Target, a bacterial Dps family protein: METVKKMNSYLADLAVMNVKLHNLHWNVVGKQFVSIHKFTEELYEDLFEKYDAVAEELKMLGEIPASTMVEYLKITDVKEESPRAFTVEEVLDHLVSDLNILKTKALHIRKSASEEDSFAVANMMEDHSSEYNKNLWFLKAMLAA

Starting antibody Fv, with heavy and light chains each numbered sequentially: VH: EVQLVESGGGLVQPKGSLKLSCAASGFDLILEKMNWVRQAPGKGLEWVARIGFSFSGGVTYYADSVKDRFTISRDDSQSMLYLQMNNLKTEDTAMYYCVREDLSYWGQGTSVTVSS VL: DIQMTQSPASLSASVGETVTITCRASGNVGNDLAWFQQKQGKSPQLLVYNARHLEDGVPSRFSGSGSGTQYSLKINSLQPEDFGSYYCQHYYESLWTFGGGTKLEIK

The predicted pose of the binder on its target:
Amino acid sequence: METVKKMNSYLADLAVMNVKLHNLHWNVVGKQFVSIHKFTEELYEDLFEKYDAVAEELKMLGEIPASTMVEYLKITDVKEESPRAFTVEEVLDHLVSDLNILKTKALHIRKSASEEDSFAVANMMEDHSSEYNKNLWFLKAMLAA
Amino acid sequence: EVQLVESGGGLVQPKGSLKLSCAASGFDLILEKMNWVRQAPGKGLEWVARIGFSFSGGVTYYADSVKDRFTISRDDSQSMLYLQMNNLKTEDTAMYYCVREDLSYWGQGTSVTVSS
Amino acid sequence: DIQMTQSPASLSASVGETVTITCRASGNVGNDLAWFQQKQGKSPQLLVYNARHLEDGVPSRFSGSGSGTQYSLKINSLQPEDFGSYYCQHYYESLWTFGGGTKLEIK
């Protein structure tokens, strides 16, 4: 029950992030364009795989996942941006902020799933959290350079 | 474990200056936006200042009551957040908290008293 | 600036009762609204964020609701440990404003 509600909230974030990352991917401008363009592409591909995996895990729990854009926009914690040119700094701001949201959601689901003995869900969230840590580490390293 | 520890409070005369510190541990400060919030004795909470990511230009915002007198800053390499308070007034007397943007983590506060 | 009007300023209730605290914003805050509990002598603790999302570890007897300019915090089956002060806060467009607070006293 609690885990399912958290998974639907996370699913909404993953769905909205796909559209948001494409906006950032297309519209970034600046000297680091190529690296940000590639990073956002790899990220939205990875998050789309996570989106499908989370929805399928909900199905395996006997649930019907949230499946419409209207529903997603009502429950997401991700803030959309209007289409416009973005500086590299603006894109990095969004990436760090949104990855923090996704990581927090994954960790909360992991904790709830472990308490409910939902081993498959907890395992998936451990993997997702590890990948978000890697994404944040790469961004931190890029910023130090 | 995430911790925020404020320090540098004390008694100061009006028009004086004081610099507050917030030591962050258990997370990477560079990956967080930070705020100061204050609470006068027996009163409610009042937001004071906000600082964004250093890599995004470290954009700052201030409450009107402290604008041009207070300066928020960060040193990510030392995991420190600061609040420089100049031209202090008696109405600045409060407990000062540092707070992460996600609202989940608050320090214990440091007390500032502005009195003649 | 968007102002927050919180009511009531104080409230007395018995253990087991249900209480509701409200906040009205002077403009739409887009569900960028939080509720805090503060016990005397302690730092505020987050209860609810984004209007209705319960912070991890907060008892389910707390719930947030509302949208646009009208928001509420509901406490079902009031417990002795719920005594203290409650604050709403918006964080719309990176600007933070707190409501005036509600002091909850247990009869």

All structures and binding outcomes here are computed predictions, not measurements.

Trial 1 combines heavy D28Y and S56H. In the starting design, heavy D28 forms a salt bridge with target K140, and heavy S56 hydrogen-bonds to target D93. The pair is predicted to be severely damaging, and the starting design remains the parent. The variant cannot be placed reliably on the target. Replacing two small polar partners of charged residues with rings may cost both interactions, though the two effects cannot be separated.

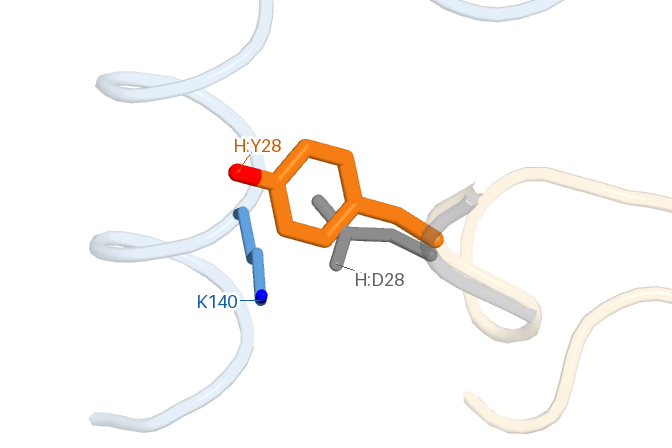
Heavy D28Y near target K140, overlaid on the parent's pose, with the old side chain gray, the new one orange and the target blue. The close-ups each come from a single predicted structure, whose polar contacts are dashed; the discussion ignores those that don't recur across predictions.

Trial 2 introduces heavy L31F and light N31R. Heavy L31 rests against target V96 and makes a backbone hydrogen bond to target N100, whereas light N31 has no consistent contact. This combination is predicted to be advantageous and becomes the parent. Heavy F31 keeps the earlier contacts and also reaches target L136 and K140, while light R31 hydrogen-bonds to the backbone of target L73 and K74. Broader nonpolar coverage by the ring, the longer reach of arginine, or both could account for the gain.

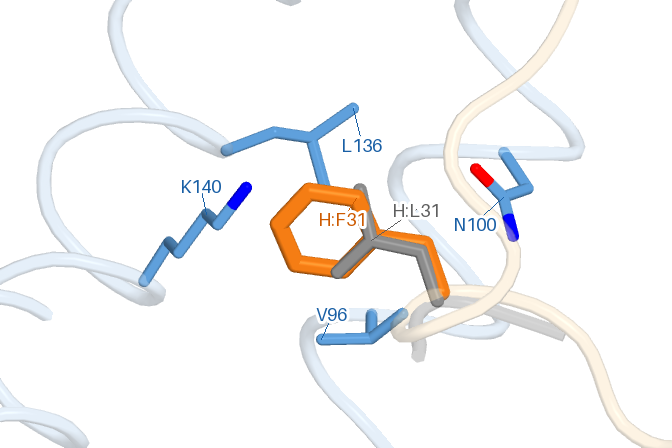
Heavy L31F with target V96, N100, L136 and K140.

Trial 3 makes heavy I30L with light R31M and Y49I. Heavy I30 lies against target K140, light R31 bonds to the target backbone, and the framework residue light Y49 grazes target D77. The set is predicted to be highly damaging and is dropped. No dependable binding pose emerges. Methionine cannot donate arginine's side-chain hydrogen bonds, which is one possible cause among the three changes.

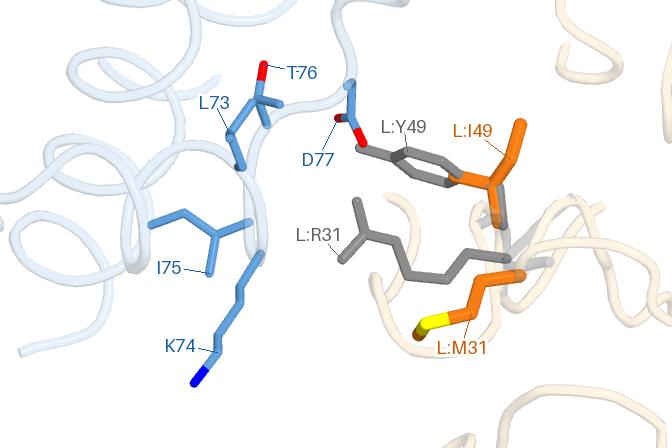
Light R31M and Y49I beside target residues L73 through D77, overlaid on the parent's pose.

In trial 4, heavy F53Y accompanies light D32N and D56E. Heavy F53 contacts target D93 and V96, light D32 pairs with target K79, and light D56 pairs with target K111 while leaning on target H108. Although each mutation is conservative, together they are predicted to be very damaging, so the parent stands. The new contacts are uncertain. Neutralizing the partner of target K79 may matter, as may the added hydroxyl or the longer acid.

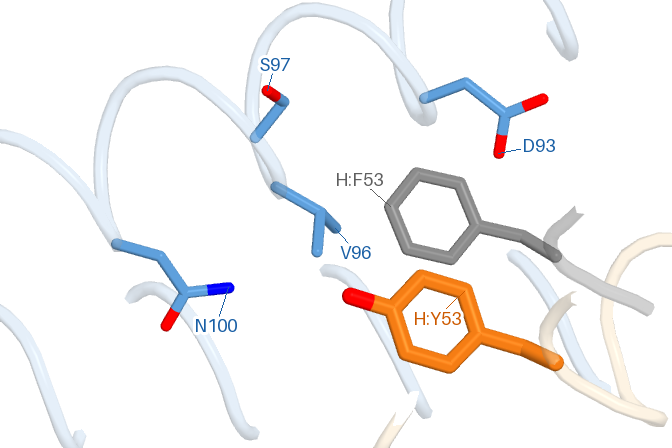
Heavy F53Y with target D93, V96, S97 and N100.

Trial 5 joins heavy F31Y to light R31S and Y49F. Heavy F31 covers target V96, L136 and K140, light R31 reaches the backbone of target L73 and K74, and light Y49 has only marginal contact with target D77. The prediction is strongly damaging, and none is kept. With no reliable pose, the cause is conjectural: serine may be too short to reach the backbone, and the tyrosine hydroxyl may fit poorly among nonpolar neighbours.

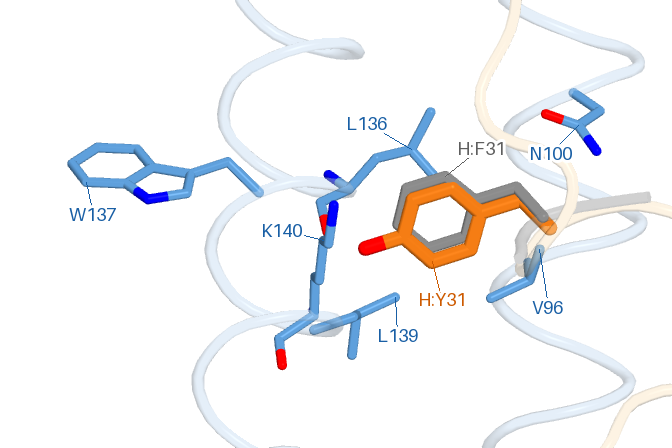
Heavy F31Y overlaid on the parent's pose, among target residues including V96, N100, L136 and K140.

Trial 6 tests heavy F55I and S56M with light D56Y. Heavy F55 sits on target L92, V96 and L143; heavy S56 touches target E89 and bonds to target D93; light D56 meets target H108 and K111. These mutations are predicted to be severely damaging, leaving the parent unchanged. The modelled complex is unreliable, plausibly because an aromatic surface, a hydrogen-bonding hydroxyl and a negative charge disappear at once.

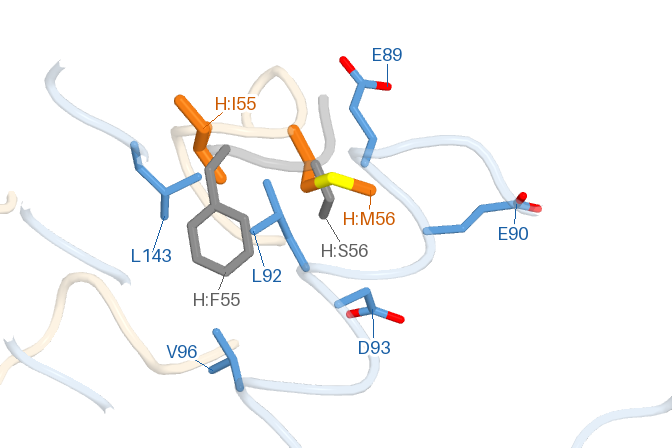
Heavy F55I and S56M with target E89, E90, L92, D93, V96 and L143.

Trial 7 makes the single mutation heavy I30F, at a residue that touches target K140. It is predicted to be advantageous and is carried forward. Heavy F30 retains that contact and extends to target L143, suggesting that the larger ring spans the lysine's aliphatic stem and the nearby leucine. Elsewhere, light R52 gains a hydrogen bond to the backbone of target K74, and heavy S56 loses its packing against target D93.

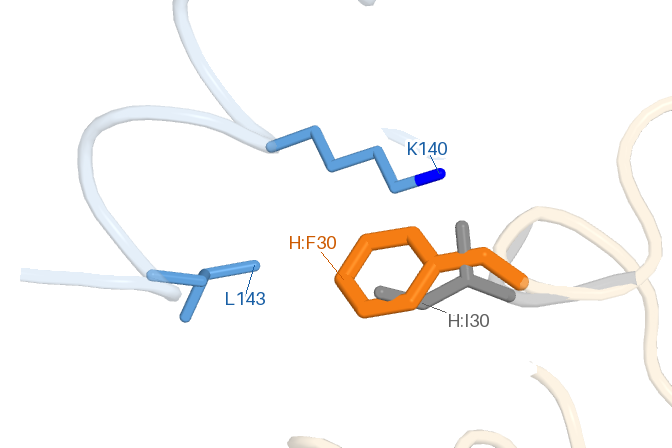
Heavy I30F with target K140 and L143.

Trial 8 combines heavy F53I and F55Y with light D32Y. Both phenylalanines contact target D93 and V96, with heavy F55 also reaching target L92 and L143, while light D32 forms a salt bridge with target K79. A highly damaging effect is predicted, and the parent is retained. The variant has no well-defined placement. Disturbed packing on the hydrophobic patch and removal of the charge pair are both reasonable explanations.

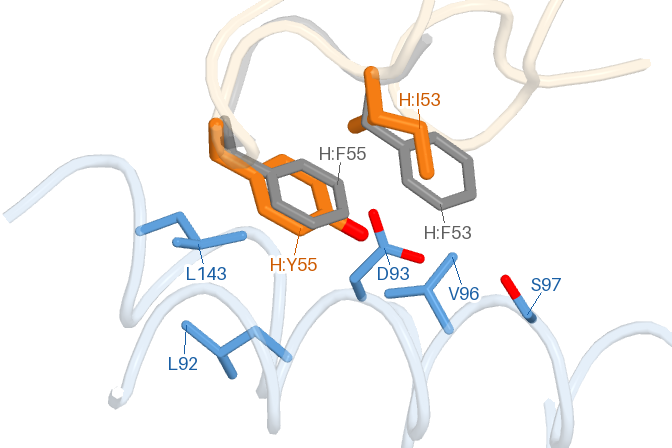
Heavy F55Y and F53I overlaid on the parent's pose, with target L92, D93, V96, S97 and L143.

Trial 9 introduces light D56K alone, replacing the aspartate that lies against target H108 and pairs with target K111. The charge reversal is predicted to be severely damaging and is discarded. No trustworthy pose remains, but here the effect belongs to one position. Lysine probably turns an attraction to target K111 into a repulsion.

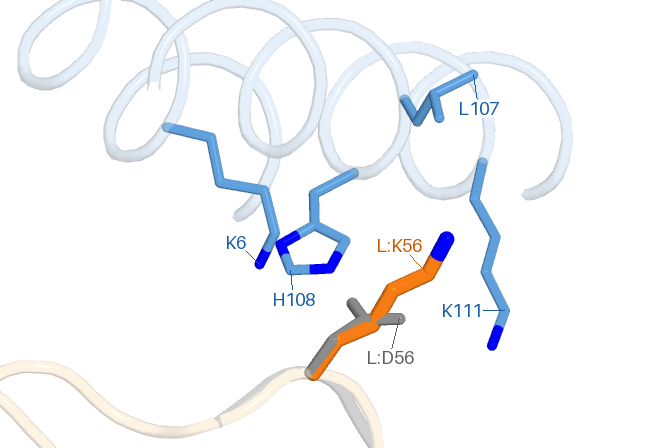
Light D56K overlaid on the parent's pose, with target K6, L107, H108 and K111.

Trial 10 pairs heavy F31Y with heavy F55Y. The parent's two rings share target V96, the first also contacting target L136 and K140 and the second target L92, D93 and L143. The double mutation is predicted to be very damaging, and both phenylalanines stay. The new contacts cannot be assigned with confidence. Since only two hydroxyls are added, at least one site probably lacks the room or the hydrogen-bond partner that a buried hydroxyl needs.

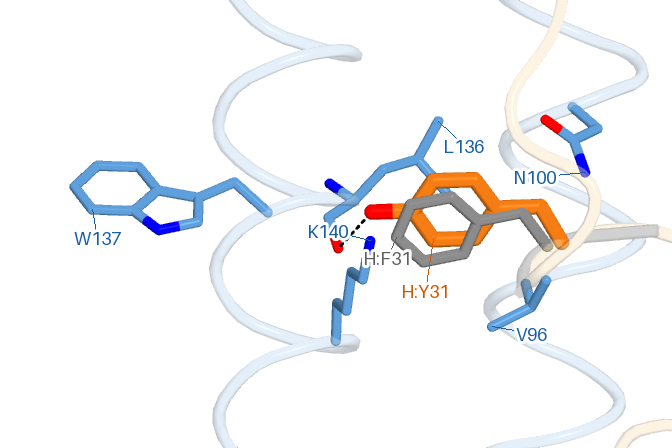
Heavy F31Y with target V96, N100, L136, W137 and K140.

Trial 11 brings together heavy E32Y, light V29I and light H53N. Heavy E32 only brushes target N100, light V29 has no persistent target contact, and light H53 hydrogen-bonds to target D77. Predicted to be advantageous as a set, all three enter the parent. Heavy Y32 now packs against target N100, light N53 preserves the bond to target D77, and light I29 still makes no steady contact. Light R31 gains a bond to the backbone of target T76, while light R52 loses its bond to target K74. The tyrosine's added packing is a plausible contributor, but it is not tested alone.

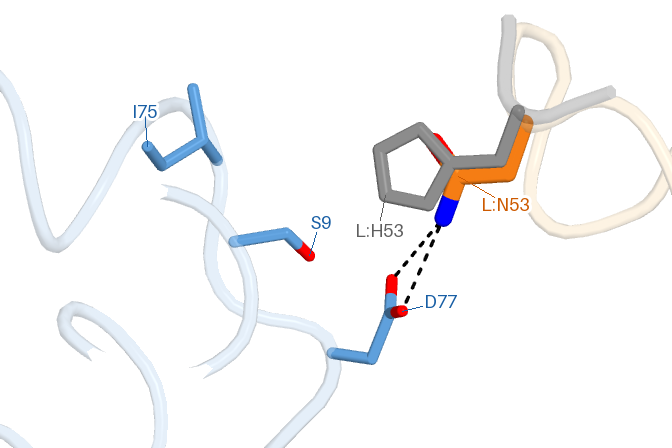
Light H53N with target S9, I75 and D77.

Trial 12 makes heavy F30L, where the ring spans target K140 and L143. The mutation is predicted to be damaging, so phenylalanine remains. Leucine keeps target K140 but loses target L143. Nearby, heavy S56 gains packing against target E89 and D93, and heavy F55 loses its contact with the latter. Both isoleucine and leucine thus fare worse than phenylalanine at heavy position 30, supporting the idea that reaching target L143 matters.

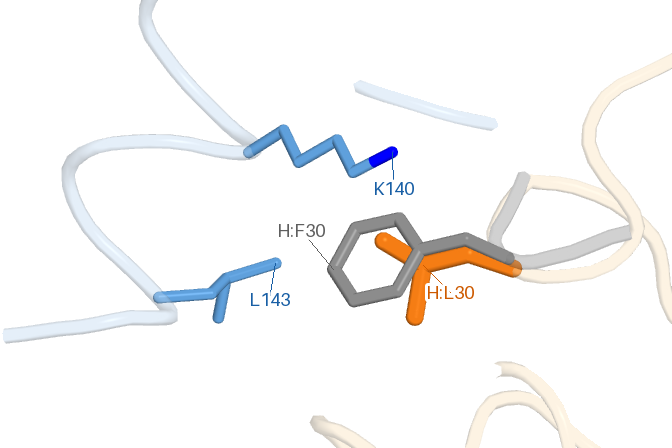
Heavy F30L with target K140 and L143.

Trial 13 combines heavy Y32G and F55K. Heavy Y32 rests on target N100, and heavy F55 on target L92, D93, V96 and L143. The result is predicted to be strongly damaging and is not adopted. Glycine makes no stable contact, while lysine keeps target L143 but shifts toward target A144 and the backbone of target A145. The hydrogen bonds from heavy F31 to target N100 and heavy S56 to target D93 also disappear, as does the packing of light D56 against target H108. Removing both rings appears to loosen the wider interface.

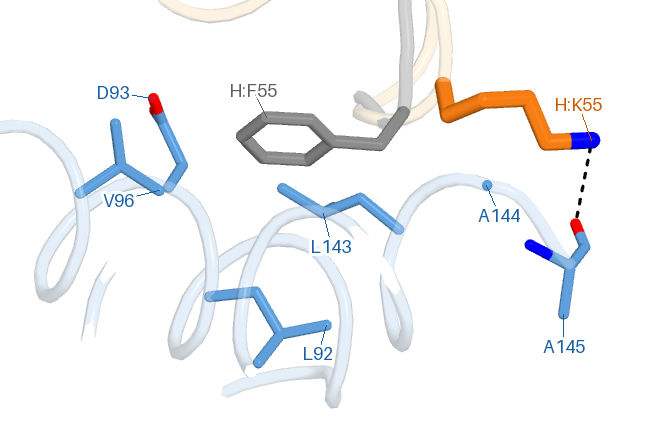
Heavy F55K with target L92, D93, V96, L143, A144 and A145.

Trial 14 tests heavy F53S with light N50R and D56N. Heavy F53 contacts target D93 and V96, light N50 bonds to target D77, and light D56 engages target H108 and K111. Together they are predicted to be severely damaging, and the parent stands. Heavy S53 only skims target D93, and light R50 brings positive charge close to target K79. Light N56 keeps target H108 and bonds to target K6 but lacks the salt bridge. Heavy F55 gains contact with target L139, while heavy S56 loses its bond to target D93. Reduced packing and poorer charge matching may both contribute.

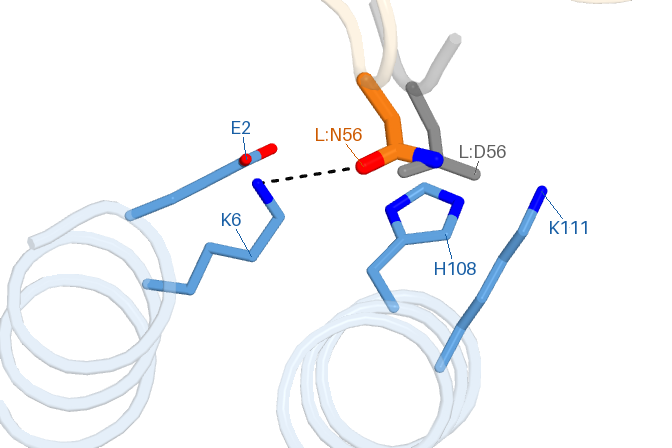
Light D56N with target E2, K6, H108 and K111.

The best design overall is that of trial 11: VH: EVQLVESGGGLVQPKGSLKLSCAASGFDLFFYKMNWVRQAPGKGLEWVARIGFSFSGGVTYYADSVKDRFTISRDDSQSMLYLQMNNLKTEDTAMYYCVREDLSYWGQGTSVTVSS VL: DIQMTQSPASLSASVGETVTITCRASGNIGRDLAWFQQKQGKSPQLLVYNARNLEDGVPSRFSGSGSGTQYSLKINSLQPEDFGSYYCQHYYESLWTFGGGTKLEIK

It carries heavy I30F, L31F and E32Y with light V29I, N31R and H53N. Together these are predicted to be highly advantageous relative to the start, and the interface is modelled with confidence.

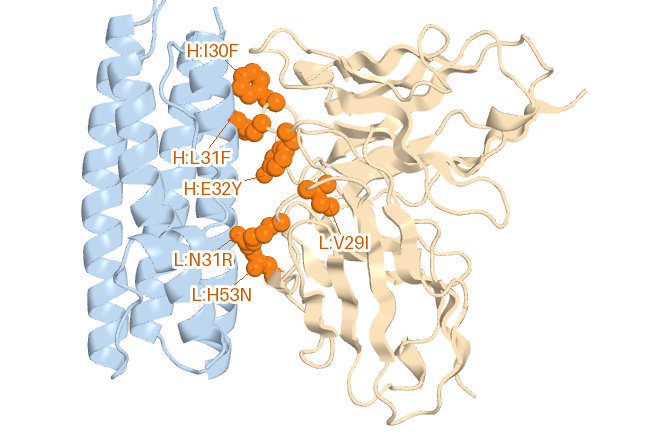
The final complex, with the target pale blue, the binder pale orange and side chains that differ from the start as orange spheres.

Against this target, the predictions favor an aromatic heavy-chain surface supported by matched polar contacts. Phenylalanines at heavy 30, 31, 53 and 55 cover target L92, V96, L136, K140 and L143, with heavy Y32 against target N100. Aspartates at heavy 28, light 32 and light 56 meet target K140, K79 and K111, respectively, while heavy K33 and S56 offer a positive charge and a small hydroxyl to target D93. Light R31, N50 and N53 surround target D77 with a salt bridge and hydrogen bonds, the arginine also reaching the backbone of target T76.

The most direct evidence supports phenylalanine over isoleucine or leucine at heavy 30 and aspartate over lysine at light 56; the other preferences rest on combined mutations or modelled contacts. Within those limits, the predictions favor keeping the salt bridges intact, avoiding smaller, charged or hydroxyl-bearing replacements for the central phenylalanines, and keeping positive charge away from target K79 and K111.